Side-chain recognition between a minibinder and a putative pre-16S rRNA nuclease

The target, a putative pre-16S rRNA nuclease from Lactobacillus acidophilus, has the sequence: MRLLGLDVGSKTVGVAISDELGITAQKLETIQIDETKYNFGMRPLKKLVRQYDVDGFVLGLPKNMDGTSGNSVARSKAYGKRLEEKFNLPVYYSDERLTTIESRRVLIEDAGMHDRKKRKQVIDQMAAVLILQNYLDLHRKD

The starting design, a 64-residue minibinder, has the sequence: QPLTPEEQQELDEEILEIFIALFKRLRGDRHMRRVLLKVAIAFFKDSKFADYYLREIREADGSQ

Co-folded model of the target and the binder:
């Protein structure tokens, strides 16, 4: 059973992929999206689903640790609904312990760092890997 | 489009700081610390300075 882990942001989606046994997660890519143009990255995702014979998705559900998650939770759930409608595949949700990664992503975007797009892509992929690996470890079939 | 070695090293240091902060946040959660360790190892394994980063990560994990 092969899963995609997704870290859904406002401008990007970080993508991780499991092995066929659903044991380990690895980074895959970052998809650019644009909510103002209703570009939610479905075309790139369709290519990945077909290429890797994906059986489902895992999304982070960043329920707030401090009450700040309104847009993030709503964004994740809306994206999950869009995935279910587009692919007719199950969507699972993972723990919100990744808020620190989102804080670092914002900090890096504001810091004016060299090649900010590449840095953001790597951090998004790291977040997606953490989301997926946490889900796999909690649902391990031993 | 690969980053320059200097850019990659700066990014890796920033990613290291993020992992260290996560270990501190997850001090009481052994499960998430195991997950975090697996992911950190996978993230740095191909780095030119993997030995250094993995040492720092193991120290942060063990400092609870």
């Amino acid at each position: 059973m092969r899963l995609l882990g997704l870290d859904v942001g406002s401008k990007t989606v970080g993508v991780a992929i499991s092995d066929e046994l659903g044991i380990t997660a690895q980074k895959l890519e970052t998809i650019q999206i644009d909510e103002t143009k209703y570009n939610f990255g479905m075309r790139p995702l369709k290519k990945l689903v077909r290429q890797y014979d994906v059986d489902g998705f895992v999304l982070g559900l960043p329920k707030n640790m401090d009450g700040t998650s309104g847009n993030s939770v709503a964004r994740s759930k809306a994206y999950g609904k869009r995935l279910e409608e587009k692919f007719n595949l199950p969507v699972y949700y993972s723990d919100e312990r990744l808020t620190t990664i989102e804080s670092r992503r914002v900090l890096i975007e504001d810091a004016g760092m060299h090649d900010r797009k590449k840095r953001k892509q790597v951090i998004d992929q790291m977040a997606a890997v953490l989301i997926l690996q946490n889900y796999l470890d909690l649902h391990r079939k031993d | 489009q690969p980053l320059t070695p200097e850019e990659q090293q700066e990014l890796d240091e920033e990613i290291l700081e993020i992992f260290i902060a996560l270990f501190k946040r997850l001090r009481g959660d052994r499960h998430m610390r195991r997950v975090l360790l697996k992911v950190a190892i996978a993230f740095f394994k191909d780095s030119k300075f993997a030995d250094y980063y993995l040492r720092e990560i193991r120290e942060a994990d063990g400092s609870q």

The site is largely helical. On the target, nonpolar Val122, Met126, Val129 and Leu130 lie between Lys118 and Arg119 at one end and Gln133, Asn134 and Asp137 at the other. The binder meets this surface mainly with its first two helices. All structures and binding changes described here are computed predictions, not experimental observations.

Trial 1. Glu10His changes a residue in the binder's first helix that has no steady contact with the target. The edit seems inconsequential for predicted binding, and the starting design is retained. Histidine finds no lasting partner either, which probably explains the indifference. Elsewhere, binder Ile18 picks up a contact with target Ile123.

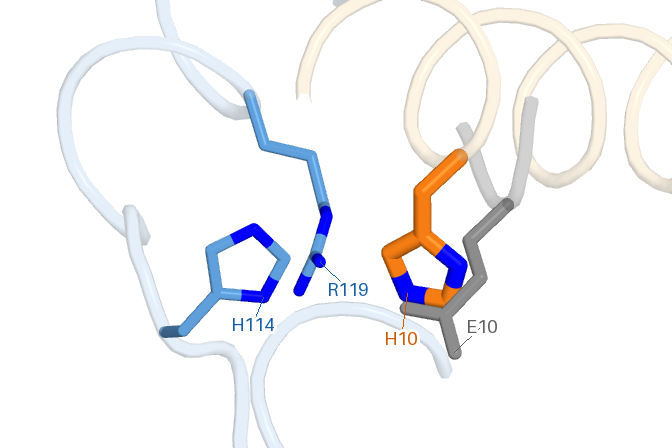
Glu10His near target His114 and Arg119, with the old side chain in gray, the new one in orange and target residues in blue. In every panel, a dashed line is a polar contact in that particular model; the text goes by what most predictions agree on, which may be fewer bonds.

Trial 2. Val39Lys replaces a valine of the second helix that rests against target Val129, Leu130 and Gln133. For this variant, predicted binding deteriorates sharply, and the edit is dropped. No reliable bound arrangement emerges. A long, charged side chain is probably hard to accommodate on this mostly nonpolar patch, where its amino group would lose water without gaining a countercharge.

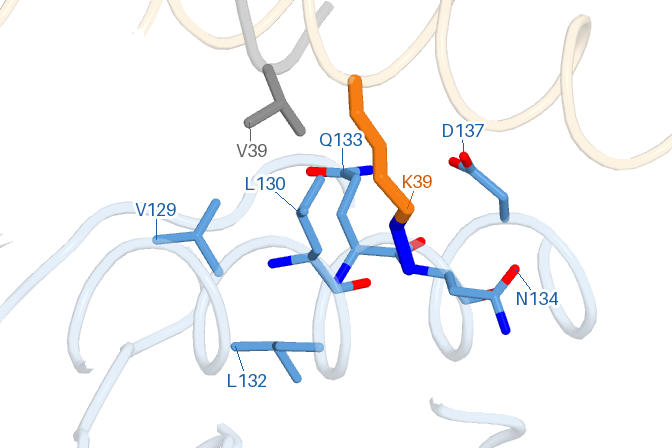
Val39Lys with target Val129, Leu130, Leu132, Gln133, Asn134 and Asp137.

Trial 3. Gln1Thr, Ile18Gln, Asp29Asn and Arg34Ser are made together. Binder Gln1 grazes target Lys118, Ile18 in the first helix lies against target Met126, and Asp29 and Arg34 have no regular partners. Owing to these edits, the modelled complex weakens greatly, and none is kept. The binder's placement becomes uncertain. Ile18Gln is a plausible cause, since it puts a polar amide at a hydrophobic contact, but its effect cannot be separated from the others.

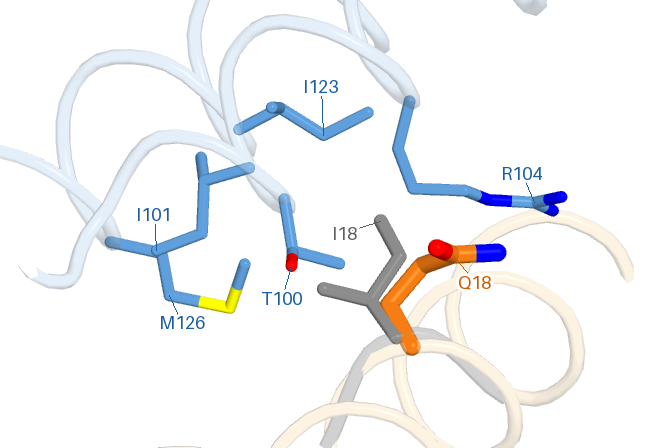
Ile18Gln with target Thr100, Ile101, Arg104, Ile123 and Met126, the variant overlaid on the earlier design's pose.

Trial 4. Glu7Val alters a first-helix residue that makes no sustained contact with the target. Placed in the best design so far, it seems to matter little for predicted binding and is not adopted. Valine also stays out of contact, and a nonpolar group presumably offers little unless it has a surface to cover.

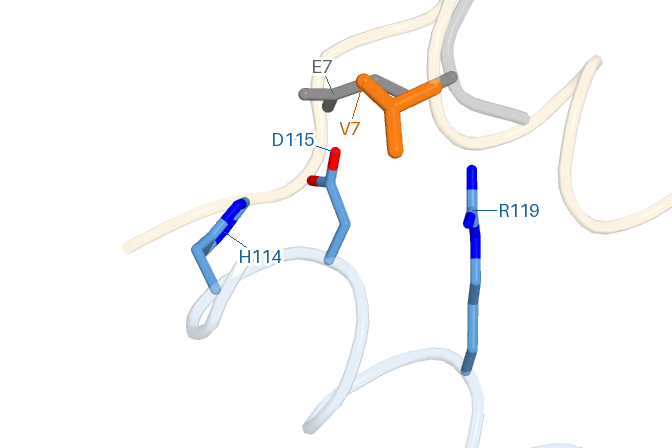
Glu7Val near target His114, Asp115 and Arg119.

Trial 5. Ala42Ser adds a hydroxyl to a second-helix residue with no stable target contact. For this variant, predicted binding improves, and it becomes the best design so far. Ser42 brushes Ala25 and Gln26 on a target strand, while neighboring binder Phe43 adds packing against target Val129. A small polar residue may suit this edge of the site and help the helix settle, although the serine's own contacts are too light to explain much.

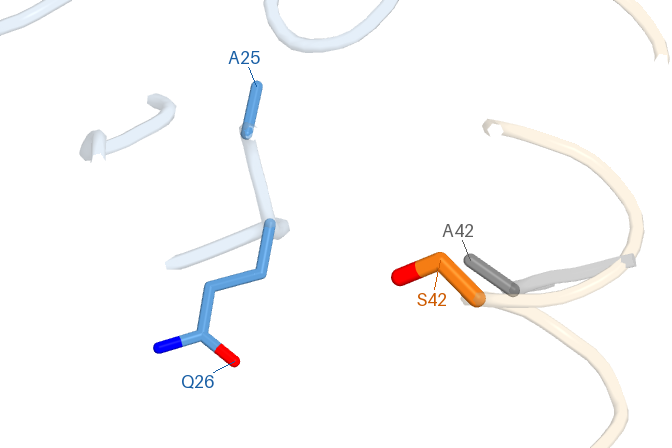
Ala42Ser with target Ala25 and Gln26.

Trial 6. Arg25Phe replaces a first-helix arginine that has no consistent partner on the target. With this edit, the modelled complex stays about as strong as before, and arginine is retained. Phe25 rests on target Ser103, and binder Leu36 reaches target Leu130. Binder Val35 loses its packing on target Asp137, while binder Lys38 no longer sits near the like charge of target Arg140. These changes may cancel, and a small polar serine offers an aromatic ring little hydrophobic surface.

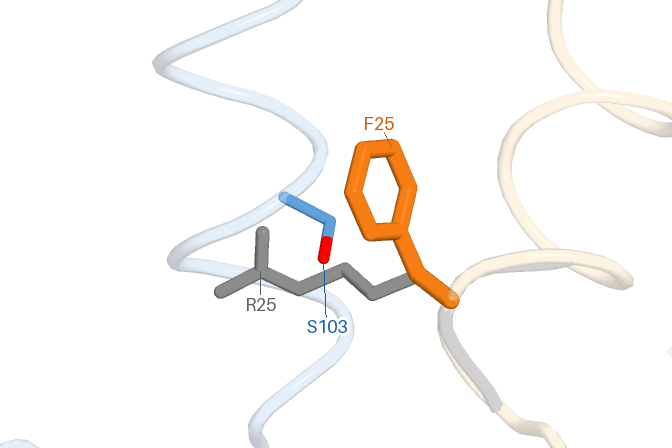
Arg25Phe with target Ser103, the old binder overlaid on the new pose.

Trial 7. Ile18Met changes the first-helix residue lying against target Met126. In the best design so far, it seems unfavorable to predicted binding and is rejected. Met18 keeps that contact and also reaches target Leu107, and binder Lys38 is again clear of target Arg140, so the contacts do not account for the loss. Compact, branched isoleucine may fit here at a lower cost in ordering than flexible methionine.

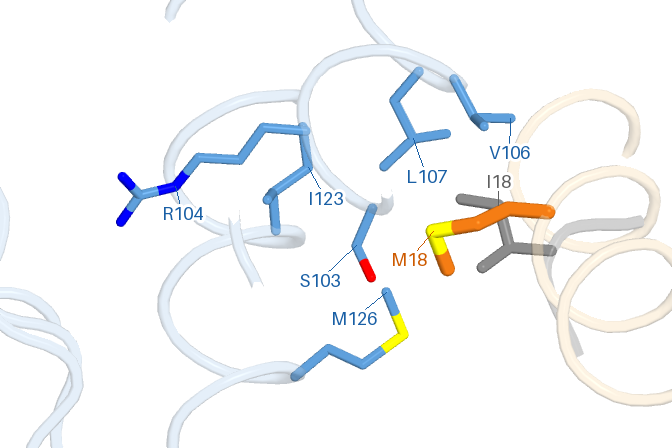
Ile18Met with target Ser103, Arg104, Val106, Leu107, Ile123 and Met126.

Trial 8. Val35Ala shortens a second-helix side chain that sits against target Gln133, Asn134 and Asp137. For this variant, predicted binding deteriorates severely, so valine stays. The model yields no dependable complex. Although these target residues are polar, their carbon atoms provide a packing surface, which valine's branches probably cover and alanine's single methyl cannot.

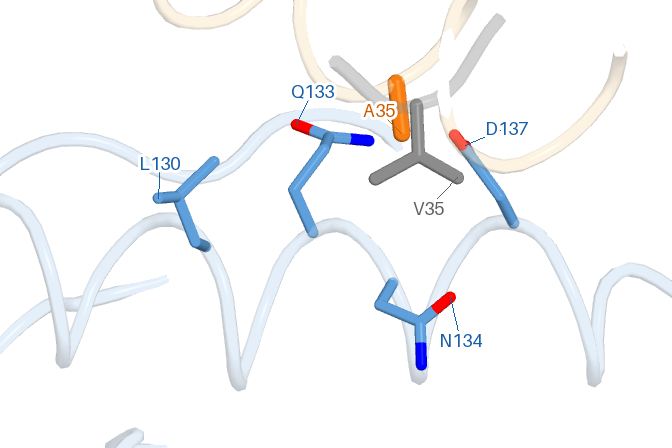
Val35Ala with target Leu130, Gln133, Asn134 and Asp137.

Trial 9. Arg25Glu, Arg30Glu, Val39Ala and Asp51Glu are introduced together. Of the old residues, only Val39 is steadily engaged, against target Val129, Leu130 and Gln133. Owing to these edits, the modelled complex strengthens, and all four enter the best design so far. Glu25 hydrogen-bonds to target Thr100, including its backbone, Ala39 packs on Leu130 alone, and Glu30 and Glu51 remain unengaged. Binder Glu14, Leu36 and Phe43 gain packing on target Arg119, Leu130 and Gln125, respectively. The carboxylate may anchor the first helix while the smaller alanine lets the second seat differently, but no single edit can be credited.

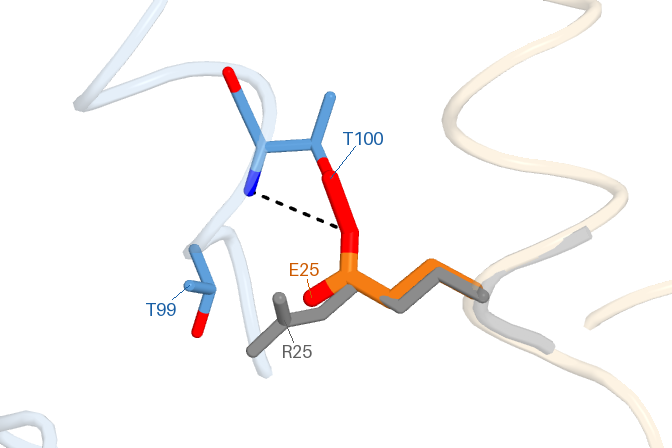
Arg25Glu with target Thr99 and Thr100.

Trial 10. Leu11Arg replaces a first-helix leucine that now leans on target Arg119. The edit seems unfavorable to predicted binding and is not carried forward. Arg11 hydrogen-bonds to target Gln125, and the binder shifts. Its Ile18 gains target Val122, but Glu14 loses both packing and a salt bridge with target Arg119, and Ile15 leaves target Met126. A positive charge beside the target's basic residues probably displaces the helix, at a cost the new hydrogen bond does not repay.

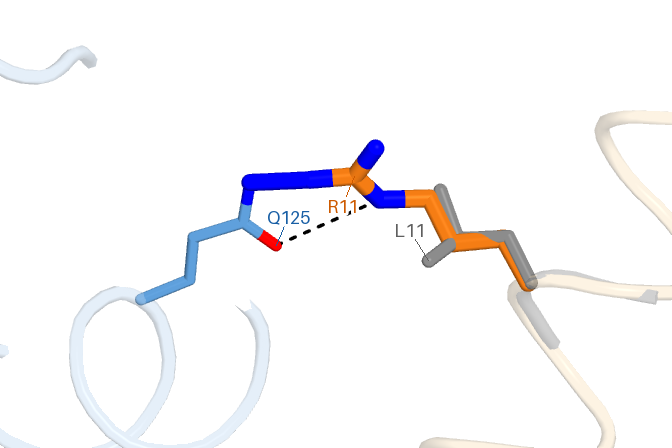
Leu11Arg with target Gln125, the old binder overlaid on the new pose.

Trial 11. Leu36Phe enlarges a second-helix residue that contacts target Leu130. For this variant, predicted binding deteriorates greatly, and the edit is discarded. Phe36 still packs on Leu130, but the first helix changes partners. Binder Leu22 gains packing and Glu25 a salt bridge with target Arg104, while Ile15 loses target Met126, Ile18 loses Arg104, and Glu25 loses its hydrogen bond to the Thr100 backbone. The ring is probably too bulky, disturbing how the two helices sit together on the target.

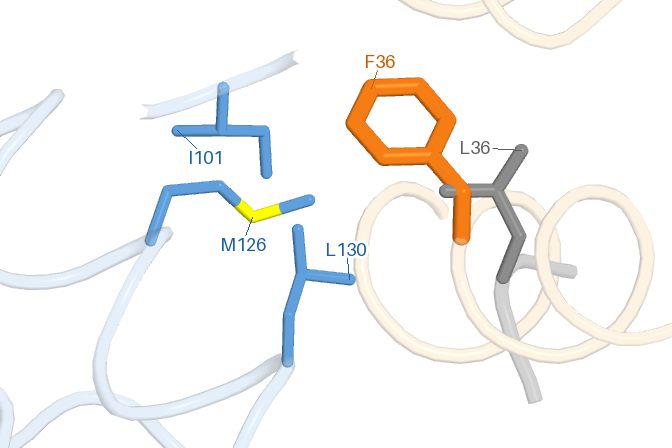
Leu36Phe with target Ile101, Met126 and Leu130.

Trial 12. Leu36Val shortens the same leucine beside target Leu130. Owing to this edit, the modelled complex strengthens, and the variant becomes the best design so far. Val36 only skims Leu130, so added contact is not the explanation. Valine, leucine and phenylalanine fare progressively worse as size increases, suggesting that a smaller residue leaves room for the surrounding interface to fit.

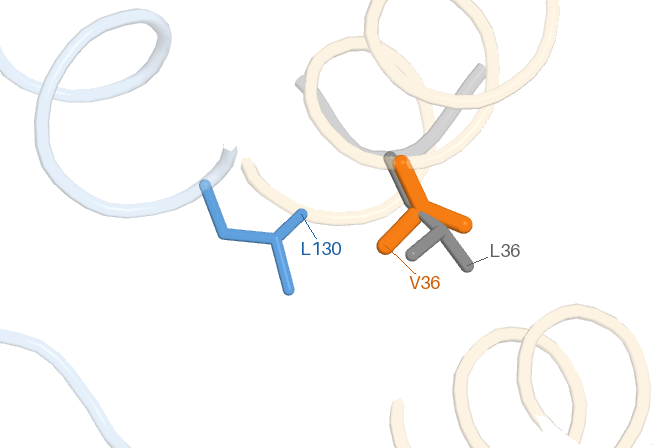
Leu36Val with target Leu130.

Trial 13. Ser63Ala removes a hydroxyl from the binder's C-terminal tail, which has no steady target contact at this position. The edit seems inconsequential for predicted binding and is left out. Alanine is likewise unengaged, probably being too far from the site to matter.

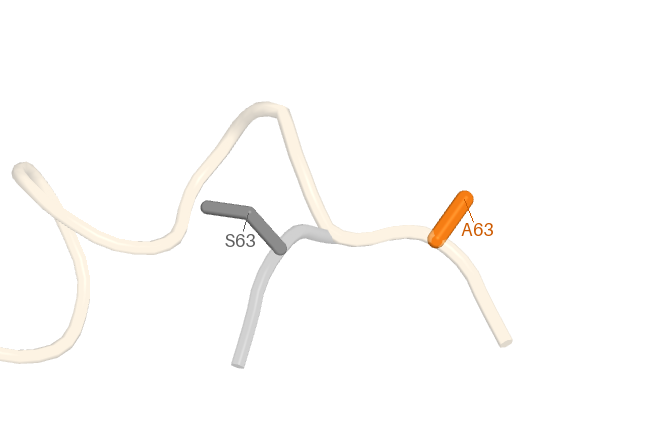
Ser63Ala, the old binder overlaid on the new pose, with no target residue near enough to draw.

Trial 14. Lys48Pro changes a residue in the loop after the second helix, also without a target partner. For this variant, predicted binding persists essentially unchanged, and lysine is kept. Proline makes no contact either, and the loop apparently tolerates both its restricted backbone and the loss of charge.

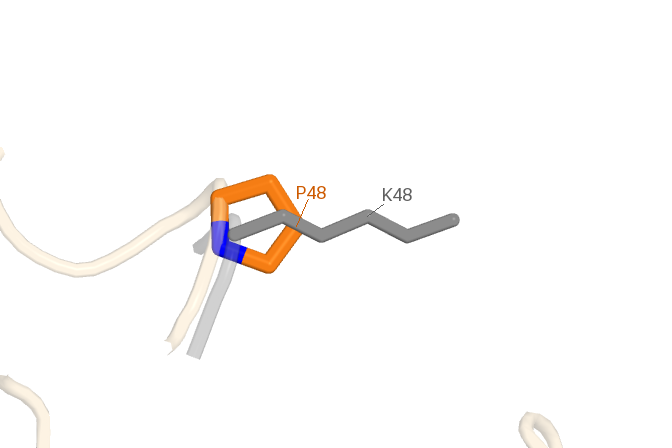
Lys48Pro, with no target residue near enough to draw.

Trial 15. Thr4Ser removes a methyl group in the N-terminal loop, where threonine has no lasting target contact. With this edit, the modelled complex holds much as before, and the best design so far stands. Serine preserves the hydroxyl and remains unengaged. Binder Glu7 comes near the like charge of target Asp115, apparently at little cost.

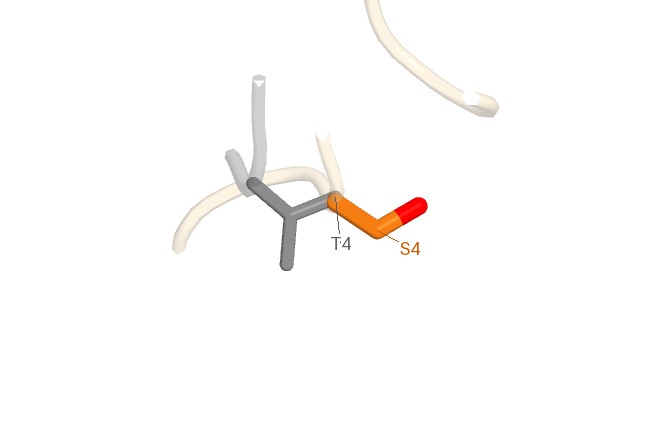
Thr4Ser, with no target residue near enough to draw.

Trial 16. Glu17Gly removes a first-helix side chain that lightly touches target Arg104. The edit seems to make little difference to predicted binding and is not adopted. Glycine loses that touch, which was presumably worth little. Its tendency to destabilize helices has no evident effect in this comparison.

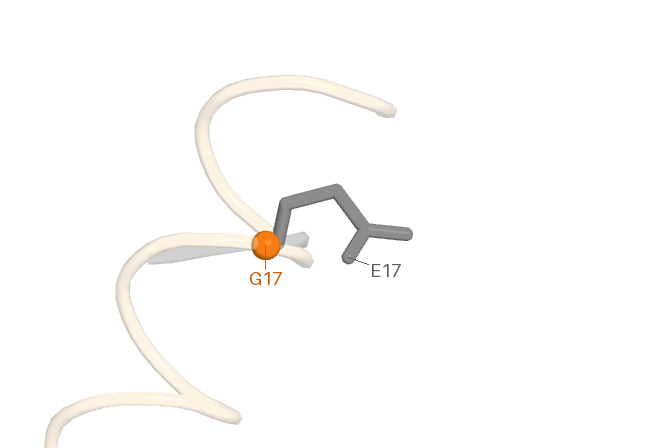
Glu17Gly, with no target residue near enough to draw.

Trial 17. Leu11Asn replaces the first-helix leucine, which at this stage makes only glancing contact with target Lys118, Arg119 and Val122. For this variant, predicted binding deteriorates sharply, and leucine stays. Asn11 merely grazes target Met113, and binder Glu14 loses its packing on target Arg119. As with arginine here, a polar replacement disturbs Glu14, suggesting that nonpolar leucine helps position this end of the helix despite its light contacts.

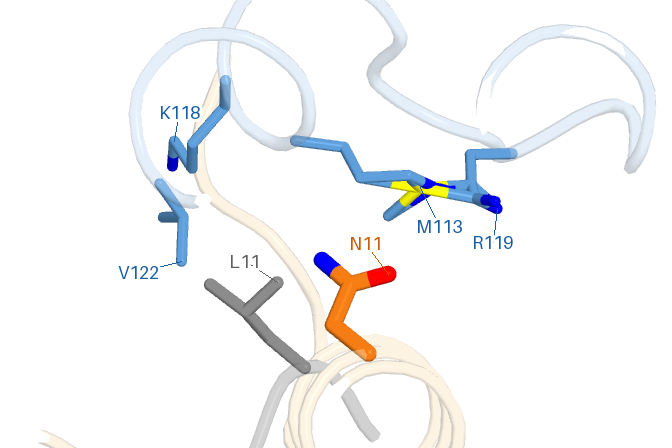
Leu11Asn with target Met113, Lys118, Arg119 and Val122.

The best design overall comes from trial 12 and carries Arg25Glu, Arg30Glu, Leu36Val, Val39Ala, Ala42Ser and Asp51Glu. It is predicted to bind far better than the starting design, with a confidently modelled interface.

Its sequence is: QPLTPEEQQELDEEILEIFIALFKELRGDEHMRRVVLKAAISFFKDSKFAEYYLREIREADGSQ

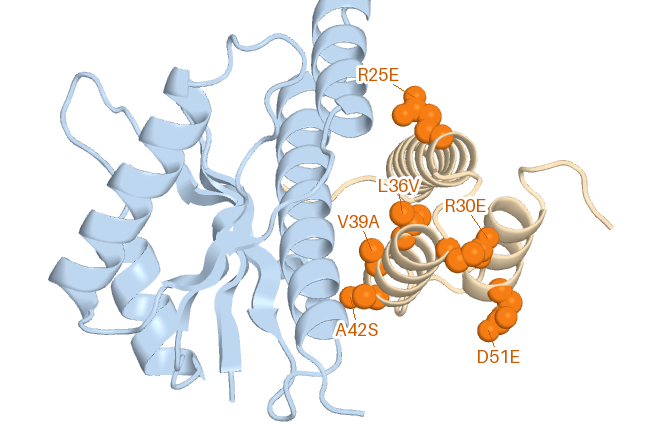
The final complex, with the target in pale blue, the binder in pale orange and side chains that differ from the start as orange spheres.

The predictions favor a hydrophobic center with polar contacts around it. Binder Ile15, Ile18, Phe19 and Phe43 gather on target Met126, with Ile15 and Phe43 also covering Val122. At position 18, isoleucine is preferred to methionine. Binder Val35 needs more bulk than alanine offers against target Gln133, Asn134 and Asp137. Near target Leu130, small nonpolar residues are favored: valine at binder position 36 and alanine at 39, the latter tested only alongside other edits. Position 11 does best with leucine.

Around this center, binder Glu10 and Glu14 form salt bridges with target Arg119, and binder Lys38 forms one with Asp137. Binder Glu25, His31 and Lys45 hydrogen-bond to target Thr100, Asn134 and Gln26, respectively, and the favored Ser42 also rests on Gln26. Most of these pairings are not tested individually, and Glu10 was replaceable in the starting design, where it had no partner.

The predictions argue against lysine at binder position 39, an aromatic ring at 36, trimming Val35, and polar or charged residues at 11. The edits tried at 4, 7, 17, 48 and 63 make little difference. What the models favor for this target is side chains sized to let both helices sit against it together, even where that means less contact for an individual residue.